The target is a polysaccharide lyase beta-sandwich domain-containing protein from Streptomyces.

Target sequence: TLWFDHGTDPRAASYAYLLMPGASRRAVAARARDHRRLTVHANSADRQSVSIPSLGLLAANFWRAGTVGALTASAPASILVRRSARTRTAALHLADPMRGGEPLEIVWRHPVGRVTGHDPGIEILSAGRALRLRLTGGTAGASHHCEVTLG

Starting binder sequence: MSLFVILDPDERFLLLATELPDGGIRGNALYIDRDGEASDYIVEREAGARTATARRPDSTLVIEPEGTDPESIAAALLDRLRRQ

Structure prediction before any mutation:
């Protein structure tokens, strides 16, 4: 099992680990030598957020409404953004982990060309300089999917 | 608090979790099955417990990891989800 210490950042109060179960030893060793590939944006009681630019990943857990980096959530939310530089697209996975029934609005402040597909529970509020989504209630624990081109 | 990102090589499973000051673990897991259907779980294990839960509002999976670390929790959960 491989882990990454997020290095010598003097502001860090905790470790961040990237674990890839089932990866080859060669892939794991290469990852271990490049701590810069994992960025911690938040690790508090209210939220956690990381990005892995080499994999096009941005993830955030919001346990309360708030903002971290380019992501804003109006209520508790689980968000994963998966970007492809090759195709200039992104897939977003959104969930309301609390299932409180309140509408959830998500903003991703990243230019978006167009929305190419989305699950029925997602309403596209705007797509341009930023992507603004509203997730209305859905099946318990279901993640809702949205695909976009990048602007 | 220690932050863990556990990612399946196929990127169909992601656990983003933190170890709380008391030793408990809390996080979210995203799983995408072979049909492309995604599901999200609140993952928790109380400090000192051997079992963990992966919870949705209408269901709770109880999992028994081989170890106490977040990677063990992720492996057990992923195995359970792939068998469904």
């Amino acid at each position: 099992t491989l882990w990454f210490d997020h290095g010598t950042d003097p502001r860090a109060a905790s470790y961040a680990y990237l674990l890839m179960p089932g990866a080859s030893r060669r892939a794991v060793a290469a990852r271990a030598r490049d701590h810069r590939r994992l960025t911690v944006h938040a690790n508090s009681a209210d939220r956690q957020s990381v990005s892995i630019p080499s994999l096009g990943l941005l993830a955030a857990n919001f346990w309360r409404a708030g903002t971290v980096g380019a992501l804003t959530a109006s209520a508790p939310a689980s968000i994963l953004v998966r970007r492809s530089a090759r195709t200039r697209t992104a897939a977003l996975h959104l969930a309301d982990p609390m299932r409180g029934g309140e509408p959830l609005e998500i903003v991703w402040r990243h230019p978006v060309g167009r929305v190419t597909g989305h699950d029925p529970g997602i309403e596209i509020l705007s797509a341009g300089r930023a992507l603004r989504l509203r997730l209305t209630g859905g099946t318990a624990g279901a993640s809702h999917h949205c695909e976009v081109t990048l602007g | 608090m220690s932050l863990f990102v556990i990612l399946d090589p196929d990127e169909r499973f992601l656990l983003l979790a933190t170890e709380l000051p008391d030793g408990g673990i809390r996080g979210n897991a995203l799983y995408i099955d072979r049909d492309g259907e995604a599901s999200d779980y609140i993952v928790e294990r109380e400090a000192g417990a051997r079992t963990a839960t992966a919870r949705r509002p209408d269901s709770t999976l109880v999992i028994e990891p081989e170890g106490t670390d977040p990677e063990s929790i992720a492996a057990a959960l992923l195995d359970r989800l792939r068998r469904q």

Every structure and every change in binding described here is a prediction, and none has been measured.

The first variant is Glu11→His, in a binder loop where the glutamate's backbone hydrogen-bonds to the target's Arg82. Predicted binding is improved, and this variant becomes the incumbent, the design on which further swaps are made. His11 rests against the target's Leu55, while a distant hydrogen bond from the binder's Glu71 to the target's Thr1 disappears. A ring probably makes a better neighbour for leucine than a carboxylate does.

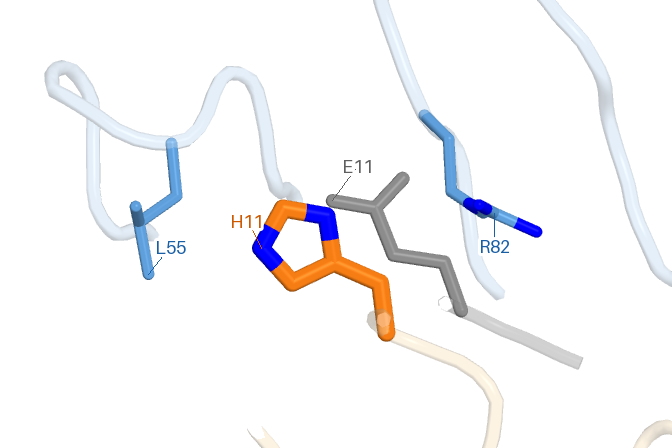
Glu11→His beside the target's Leu55 and Arg82, with the old side chain in gray, the new one in orange and target residues in blue. Only one of the repeated predictions is pictured each time, with dashes for its possible hydrogen bonds; a bond that most other predictions lack is treated as absent in the text.

Arg26→Met alters the binder's third strand, where the arginine lies against the target's Trp63 and hydrogen-bonds to the backbone of its Ala45. Computed binding goes down, so Arg26 stays. Methionine still touches the tryptophan but cannot donate the hydrogen bond, which suggests that arginine's polar tip matters as well as its length.

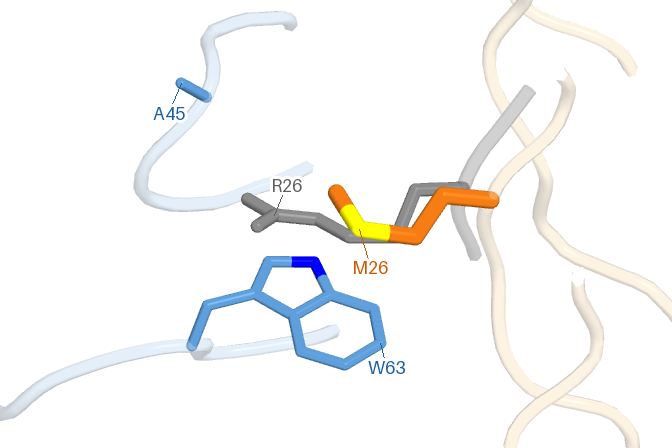
Arg26→Met with the target's Ala45 and Trp63.

Val5→Tyr enlarges a side chain on the binder's first strand that sits against the target's Leu38 and Val50. The variant comes out behind in the prediction and is dropped. Tyrosine keeps Leu38 and reaches the target's Tyr17 and Ile52, but gives up Val50. This hydrophobic patch seems to suit a compact branched residue better than a long ring with a hydroxyl.

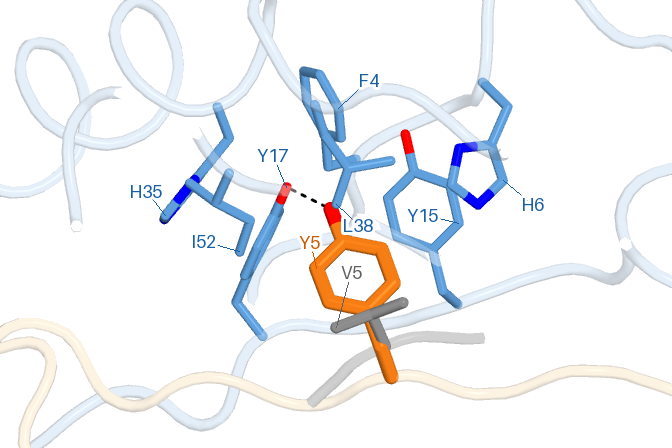
Val5→Tyr among target residues including Tyr17, Leu38 and Ile52.

On the binder's fourth strand, Asp40→Ala removes a carboxylate that hydrogen-bonds to the target's Ser78 and lies against its Ala95. The modelled interface deteriorates, and the incumbent stands. Alanine touches the target's His93 instead, and other contacts are lost, including the bond from the binder's Arg26 to the target's Ala45. A methyl group is probably too little to bridge the gap here.

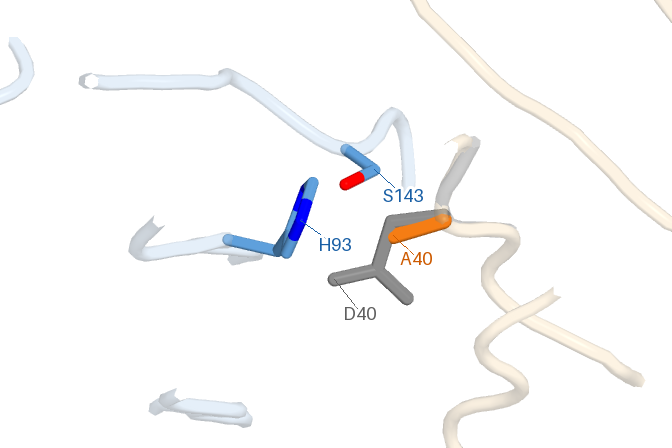
Asp40→Ala near the target's His93 and Ser143, with the old binder superimposed on the new pose.

Met1→Glu changes the start of the binder's first strand, where methionine contacts the target's Ser44 and bonds through its backbone to the target's Asn43. The swap is predicted to diminish binding and is not kept. Glutamate only grazes this region, and the binder's Leu3 loses touch with the target's Val50. The charged side chain may favor water, loosening the end of the strand.

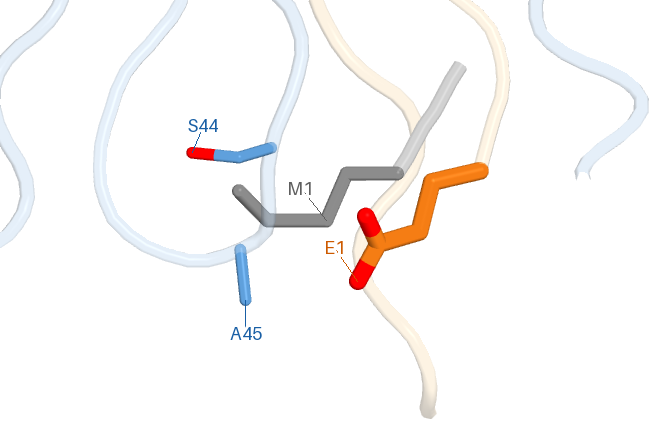
Met1→Glu near the target's Ser44 and Ala45, with the old binder superimposed on the new pose.

Leu3→Asn puts an amide on the same strand, replacing a leucine nestled among the target's Val40, Asn43, Gln48 and Val50. Predicted binding is sharply reduced, so the leucine remains. The binder shifts position, and Asn3 hydrogen-bonds to the target's Ser14, Gln48 and Trp63 and the backbone of Ser44, leaving both valines behind. The new bonds apparently cannot repay the loss of a hydrophobic anchor, since polar groups must give up bonds to water to make them.

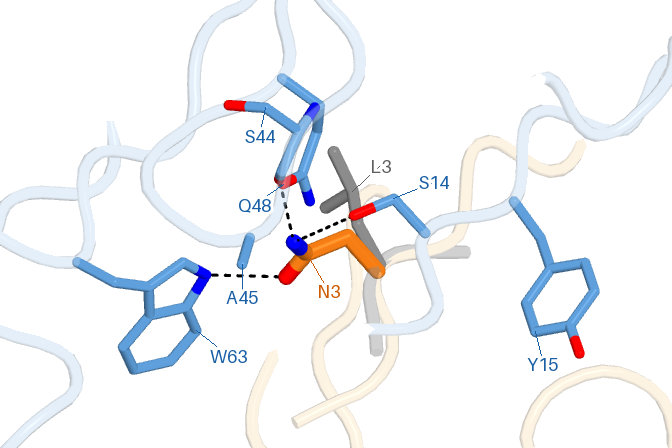
Leu3→Asn with the target's Ser14, Ser44, Gln48 and Trp63, the old binder laid over the new pose.

Pro9→Glu falls in the loop after the binder's first strand, where proline touches the target's Leu19, Met20 and Pro21. This variant comes out ahead in the prediction and takes over as the incumbent. Glu9 lies against the target's Ala23, and the binder's Glu71 gains a contact with the target's Thr1. These contacts do not readily explain the gain, though removing proline's constraint may let the loop settle more comfortably.

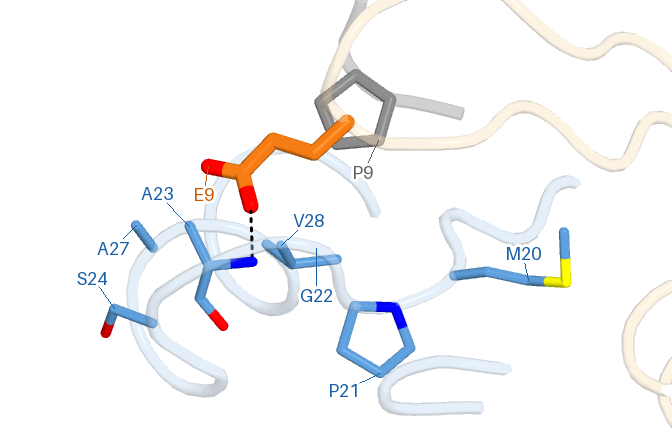
Pro9→Glu beside the target's stretch from Met20 to Ser24.

The next variant is Ile6→Val + Leu7→Ile + Ile42→Val. On the binder's first strand, Ile6 has no consistent partner in the incumbent, and Leu7 only brushes the target around Leu18 and Leu19. On the fourth strand, Ile42 touches the target's Trp63 and Pro97. Computed binding goes up, and all three swaps pass into the incumbent.

Val6 lies against the target's Leu19 and Pro21, while Ile7 contacts Leu18 and pairs its backbone with that of Leu19. Val42 keeps only Pro97, and the binder's Asn28 now meets the target's Trp63 and hydrogen-bonds to Asn61. Beta-branched residues favor strands, so the first strand may be better seated, but no single swap can be credited.

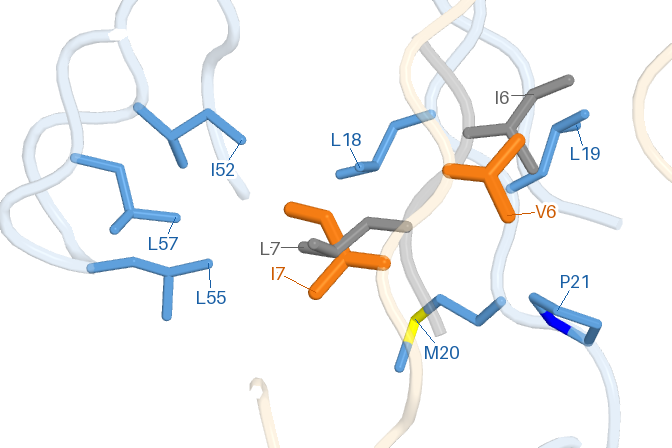
Ile6→Val and Leu7→Ile with target residues including Leu18, Leu19 and Pro21.

Glu37→Arg reverses a charge on the binder's fourth strand, at a position with no lasting contact with the target. The modelled interface deteriorates markedly, and Glu37 is retained. Arginine finds no regular partner either, so the contacts leave this result unexplained. An effect on the binder's own fold or on longer-range electrostatics is possible.

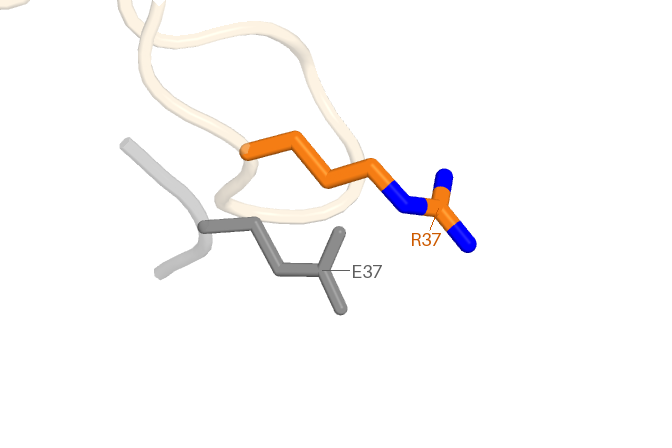
Glu37→Arg, with no target residue near enough to be drawn.

Asn28→Gly removes a side chain from the binder's third strand that hydrogen-bonds to the target's Asn61 and lies against its Trp63 and Ser78. Predicted binding is reduced, leaving the incumbent in place. Glycine makes only glancing contact with Asn61. The likely cost is the missing amide and the space it filled, perhaps along with glycine's tendency to destabilize strands.

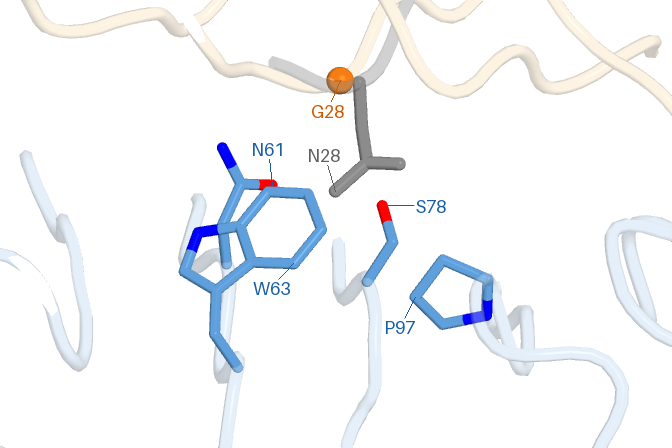
Asn28→Gly with the target's Asn61, Trp63, Ser78 and Pro97.

Next door, Gly27→Ala adds a methyl group where the binder only skims the target's Asn61 and Trp63. Computed binding goes down steeply, and the swap is discarded. Alanine has no consistent target contact, yet the binder moves and its Leu3 loses backbone pairing with the target's Tyr15. Neighbouring strand residues point in opposite directions, so the methyl may crowd the binder's own core and disturb the interface indirectly.

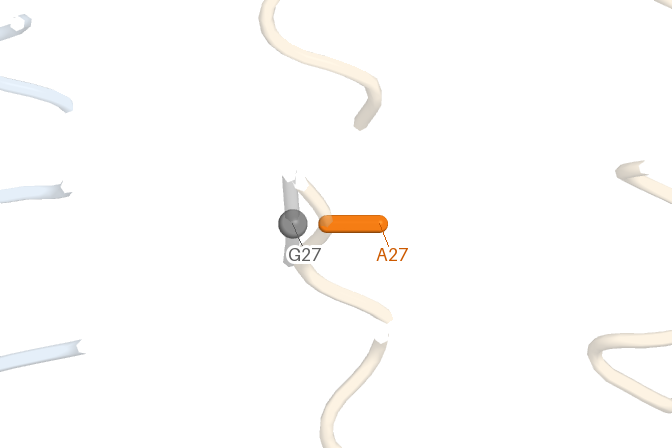
Gly27→Ala, with the old binder superimposed on the new pose and no target residue close enough to be drawn.

Asp40→His revisits the fourth strand, where the incumbent's aspartate now lies against the target's Ala95 and Ser143. The swap is predicted to boost binding, giving a new incumbent. Histidine keeps both contacts, adds the target's Pro97 and hydrogen-bonds to the backbone of its Gly141. Taken with the alanine result, this suggests that the site rewards reach and hydrogen bonding without needing a negative charge.

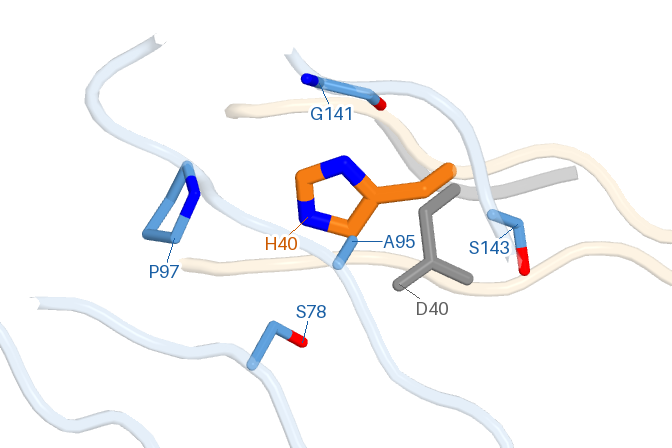
Asp40→His among the target's Ser78, Ala95, Pro97, Gly141 and Ser143.

Glu9→Gln + Asn28→Gln + Ile32→Val changes a loop and the third strand together. The binder's Glu9 lightly touches the target around Ala23, Asn28 bonds to the target's Asn61 beside Trp63 and Ser78, and Ile32 grazes the target's His93. The variant comes out far behind in the prediction, and none of it is kept.

Gln9 contacts the target's Met20 and Ala23, and Val32 remains marginal. Gln28 reaches the target's Pro97 and hydrogen-bonds to Ser78 in place of Asn61, while the binder's Leu3 loses backbone pairing with the target's Tyr17. The longer amide may fit poorly, but its effect cannot be separated from the other swaps.

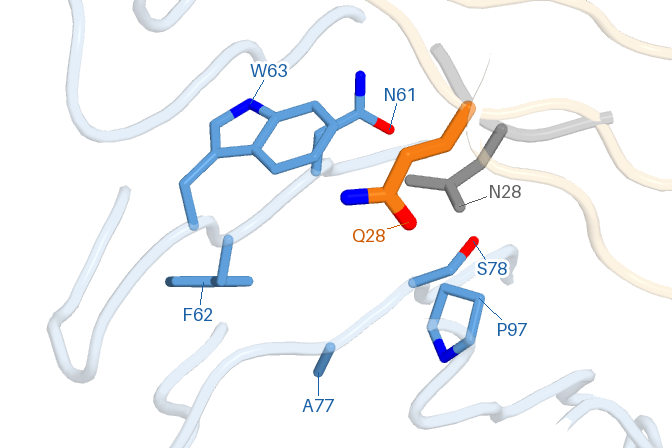
Asn28→Gln with target residues including Asn61, Trp63, Ser78 and Pro97.

In Asp8→Asn + Asn28→Gly + Ala38→Leu, the binder's loop residue Asp8 starts with no regular partner, Asn28 with its hold on the target's Asn61, Trp63 and Ser78, and the fourth strand's Ala38 with faint contact to the target's His93 and Ser143. Predicted binding is greatly reduced, and the incumbent is unchanged.

Asn8 finds no partner, Leu38 of the binder settles against His93 and Ser143, and Gly28 again hardly meets Asn61. The binder's Leu16 also loses its packing against the target's Ala60 and Asn61. Glycine was unfavorable alone and probably contributes, but the deeper fall cannot be assigned to one swap.

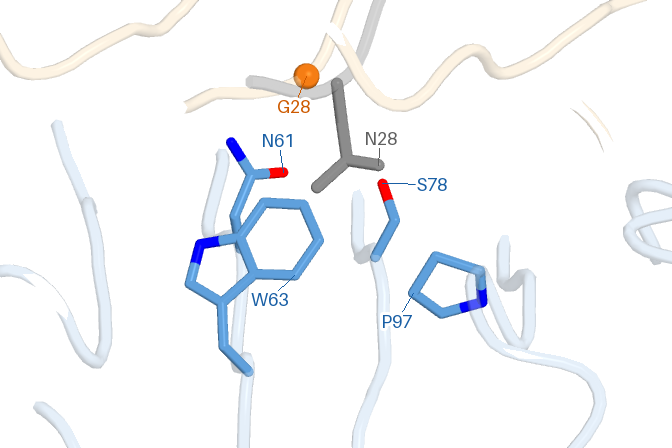
Asn28→Gly, from the combined variant, beside the target's Asn61, Trp63, Ser78 and Pro97.

Arg26→Ser shortens the third-strand side chain that covers the target's Trp63 and bonds to the backbone of its Ala45. The modelled interface deteriorates severely, so arginine is again retained. Serine scarcely reaches Trp63, and the backbone bonds from the binder's Met1 to the target's Asn43 and from its His11 to the target's Arg82 are lost. Methionine kept the tryptophan contact and cost less, albeit in an earlier incumbent, which suggests that both of arginine's roles count.

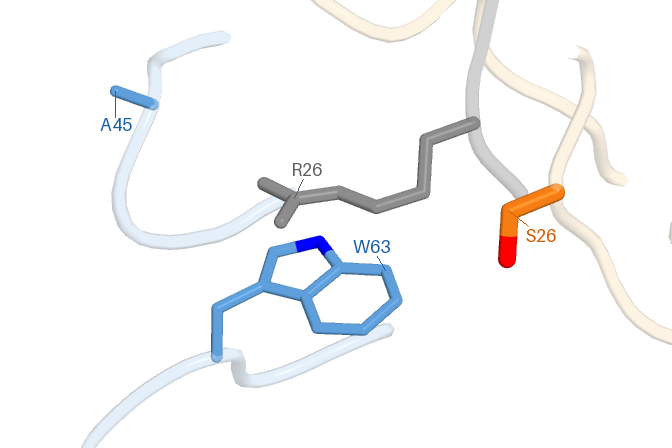
Arg26→Ser with the target's Ala45 and Trp63.

Leu3→Ser replaces the first-strand leucine that now lies against the target's Ala16, Asn43, Gln48 and Val50, its backbone paired with Tyr15 and Tyr17. The swap is predicted to diminish binding greatly and is set aside. The binder moves and its strand slips by two residues: Ser3 pairs with the target's Ala13 and Tyr15, Val5 with Tyr15, and Ile7 with Tyr17. Backbone bonds can form in several registers, so the results with serine and asparagine both suggest that leucine's hydrophobic bulk holds the strand in place.

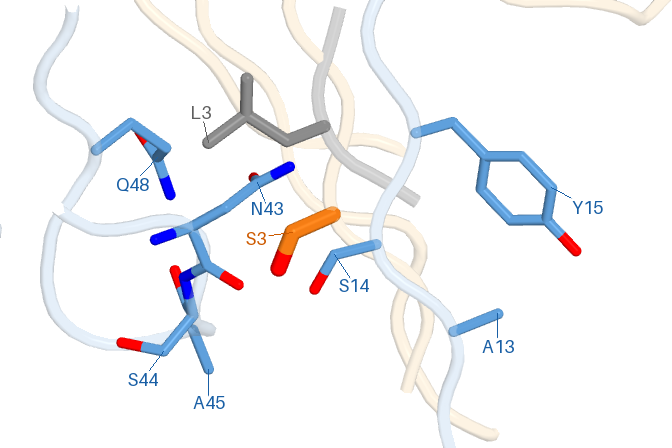
Leu3→Ser near the target's Ala13, Tyr15, Asn43 and Ser44, with the old binder laid over the new pose.

Glu71→Asn lies on the binder's helix, where glutamate touches the target's Leu19. Predicted binding is essentially unchanged, and the incumbent keeps its glutamate. Asparagine adds contact with the target's Pro21 and a hydrogen bond to its Thr1, while the binder's Pro57 loses the target's Ala140. Such peripheral contacts may be worth little, or the gains and loss may cancel.

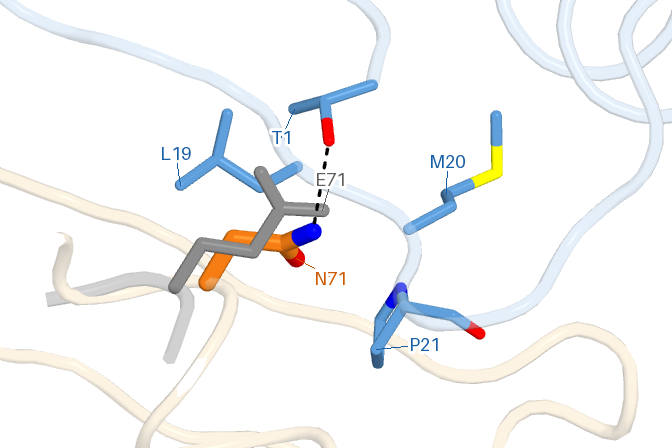
Glu71→Asn with the target's Thr1, Leu19, Met20 and Pro21.

The best design overall is the incumbent formed by Asp40→His, carrying Ile6→Val + Leu7→Ile + Pro9→Glu + Glu11→His + Asp40→His + Ile42→Val. Its predicted binding is far better than that of the start, and its interface is modelled with confidence.

Final binder sequence: MSLFVVIDEDHRFLLLATELPDGGIRGNALYIDRDGEASHYVVEREAGARTATARRPDSTLVIEPEGTDPESIAAALLDRLRRQ

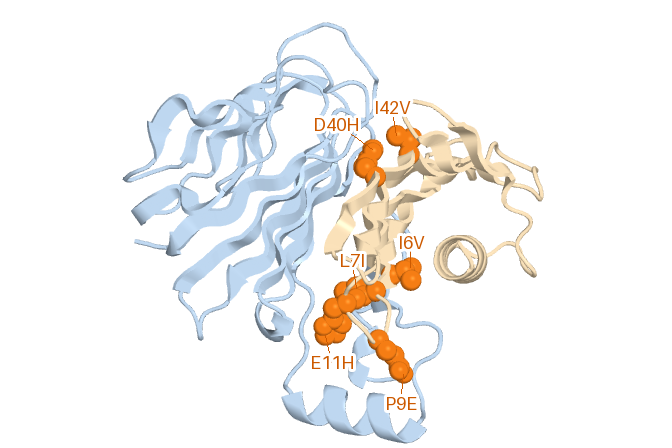
The final complex, with the target in pale blue, the binder in pale orange and side chains that differ from the start as orange spheres.

Against this target, the predictions favor a binder whose first strand pairs with the target's strand along Tyr15, Tyr17 and Leu19. That strand does best with methionine at position 1, a hydrophobic leucine at 3 and a compact valine at 5, the latter two meeting the target's Val50. Val6 and Ile7 fit alongside, though they were tested only as a group with Val42. In the following loop, glutamate is preferred to proline at 9 and histidine to glutamate at 11.

Across the binder's sheet, Leu16 and Thr18 contact the target around Gln48 but were never varied. The predictions favor a long hydrogen-bond donor at 26, spanning the target's Trp63 and the Ala45 backbone, asparagine at 28 facing the target's Asn61, and histidine at 40 reaching the target's Pro97 and Gly141. They disfavor glutamate at 1, small polar residues at 3, tyrosine at 5, and stripping back the side chains at 26, 28 or 40. They also favor keeping Gly27 and Glu37, which matter despite making little or no contact with the target.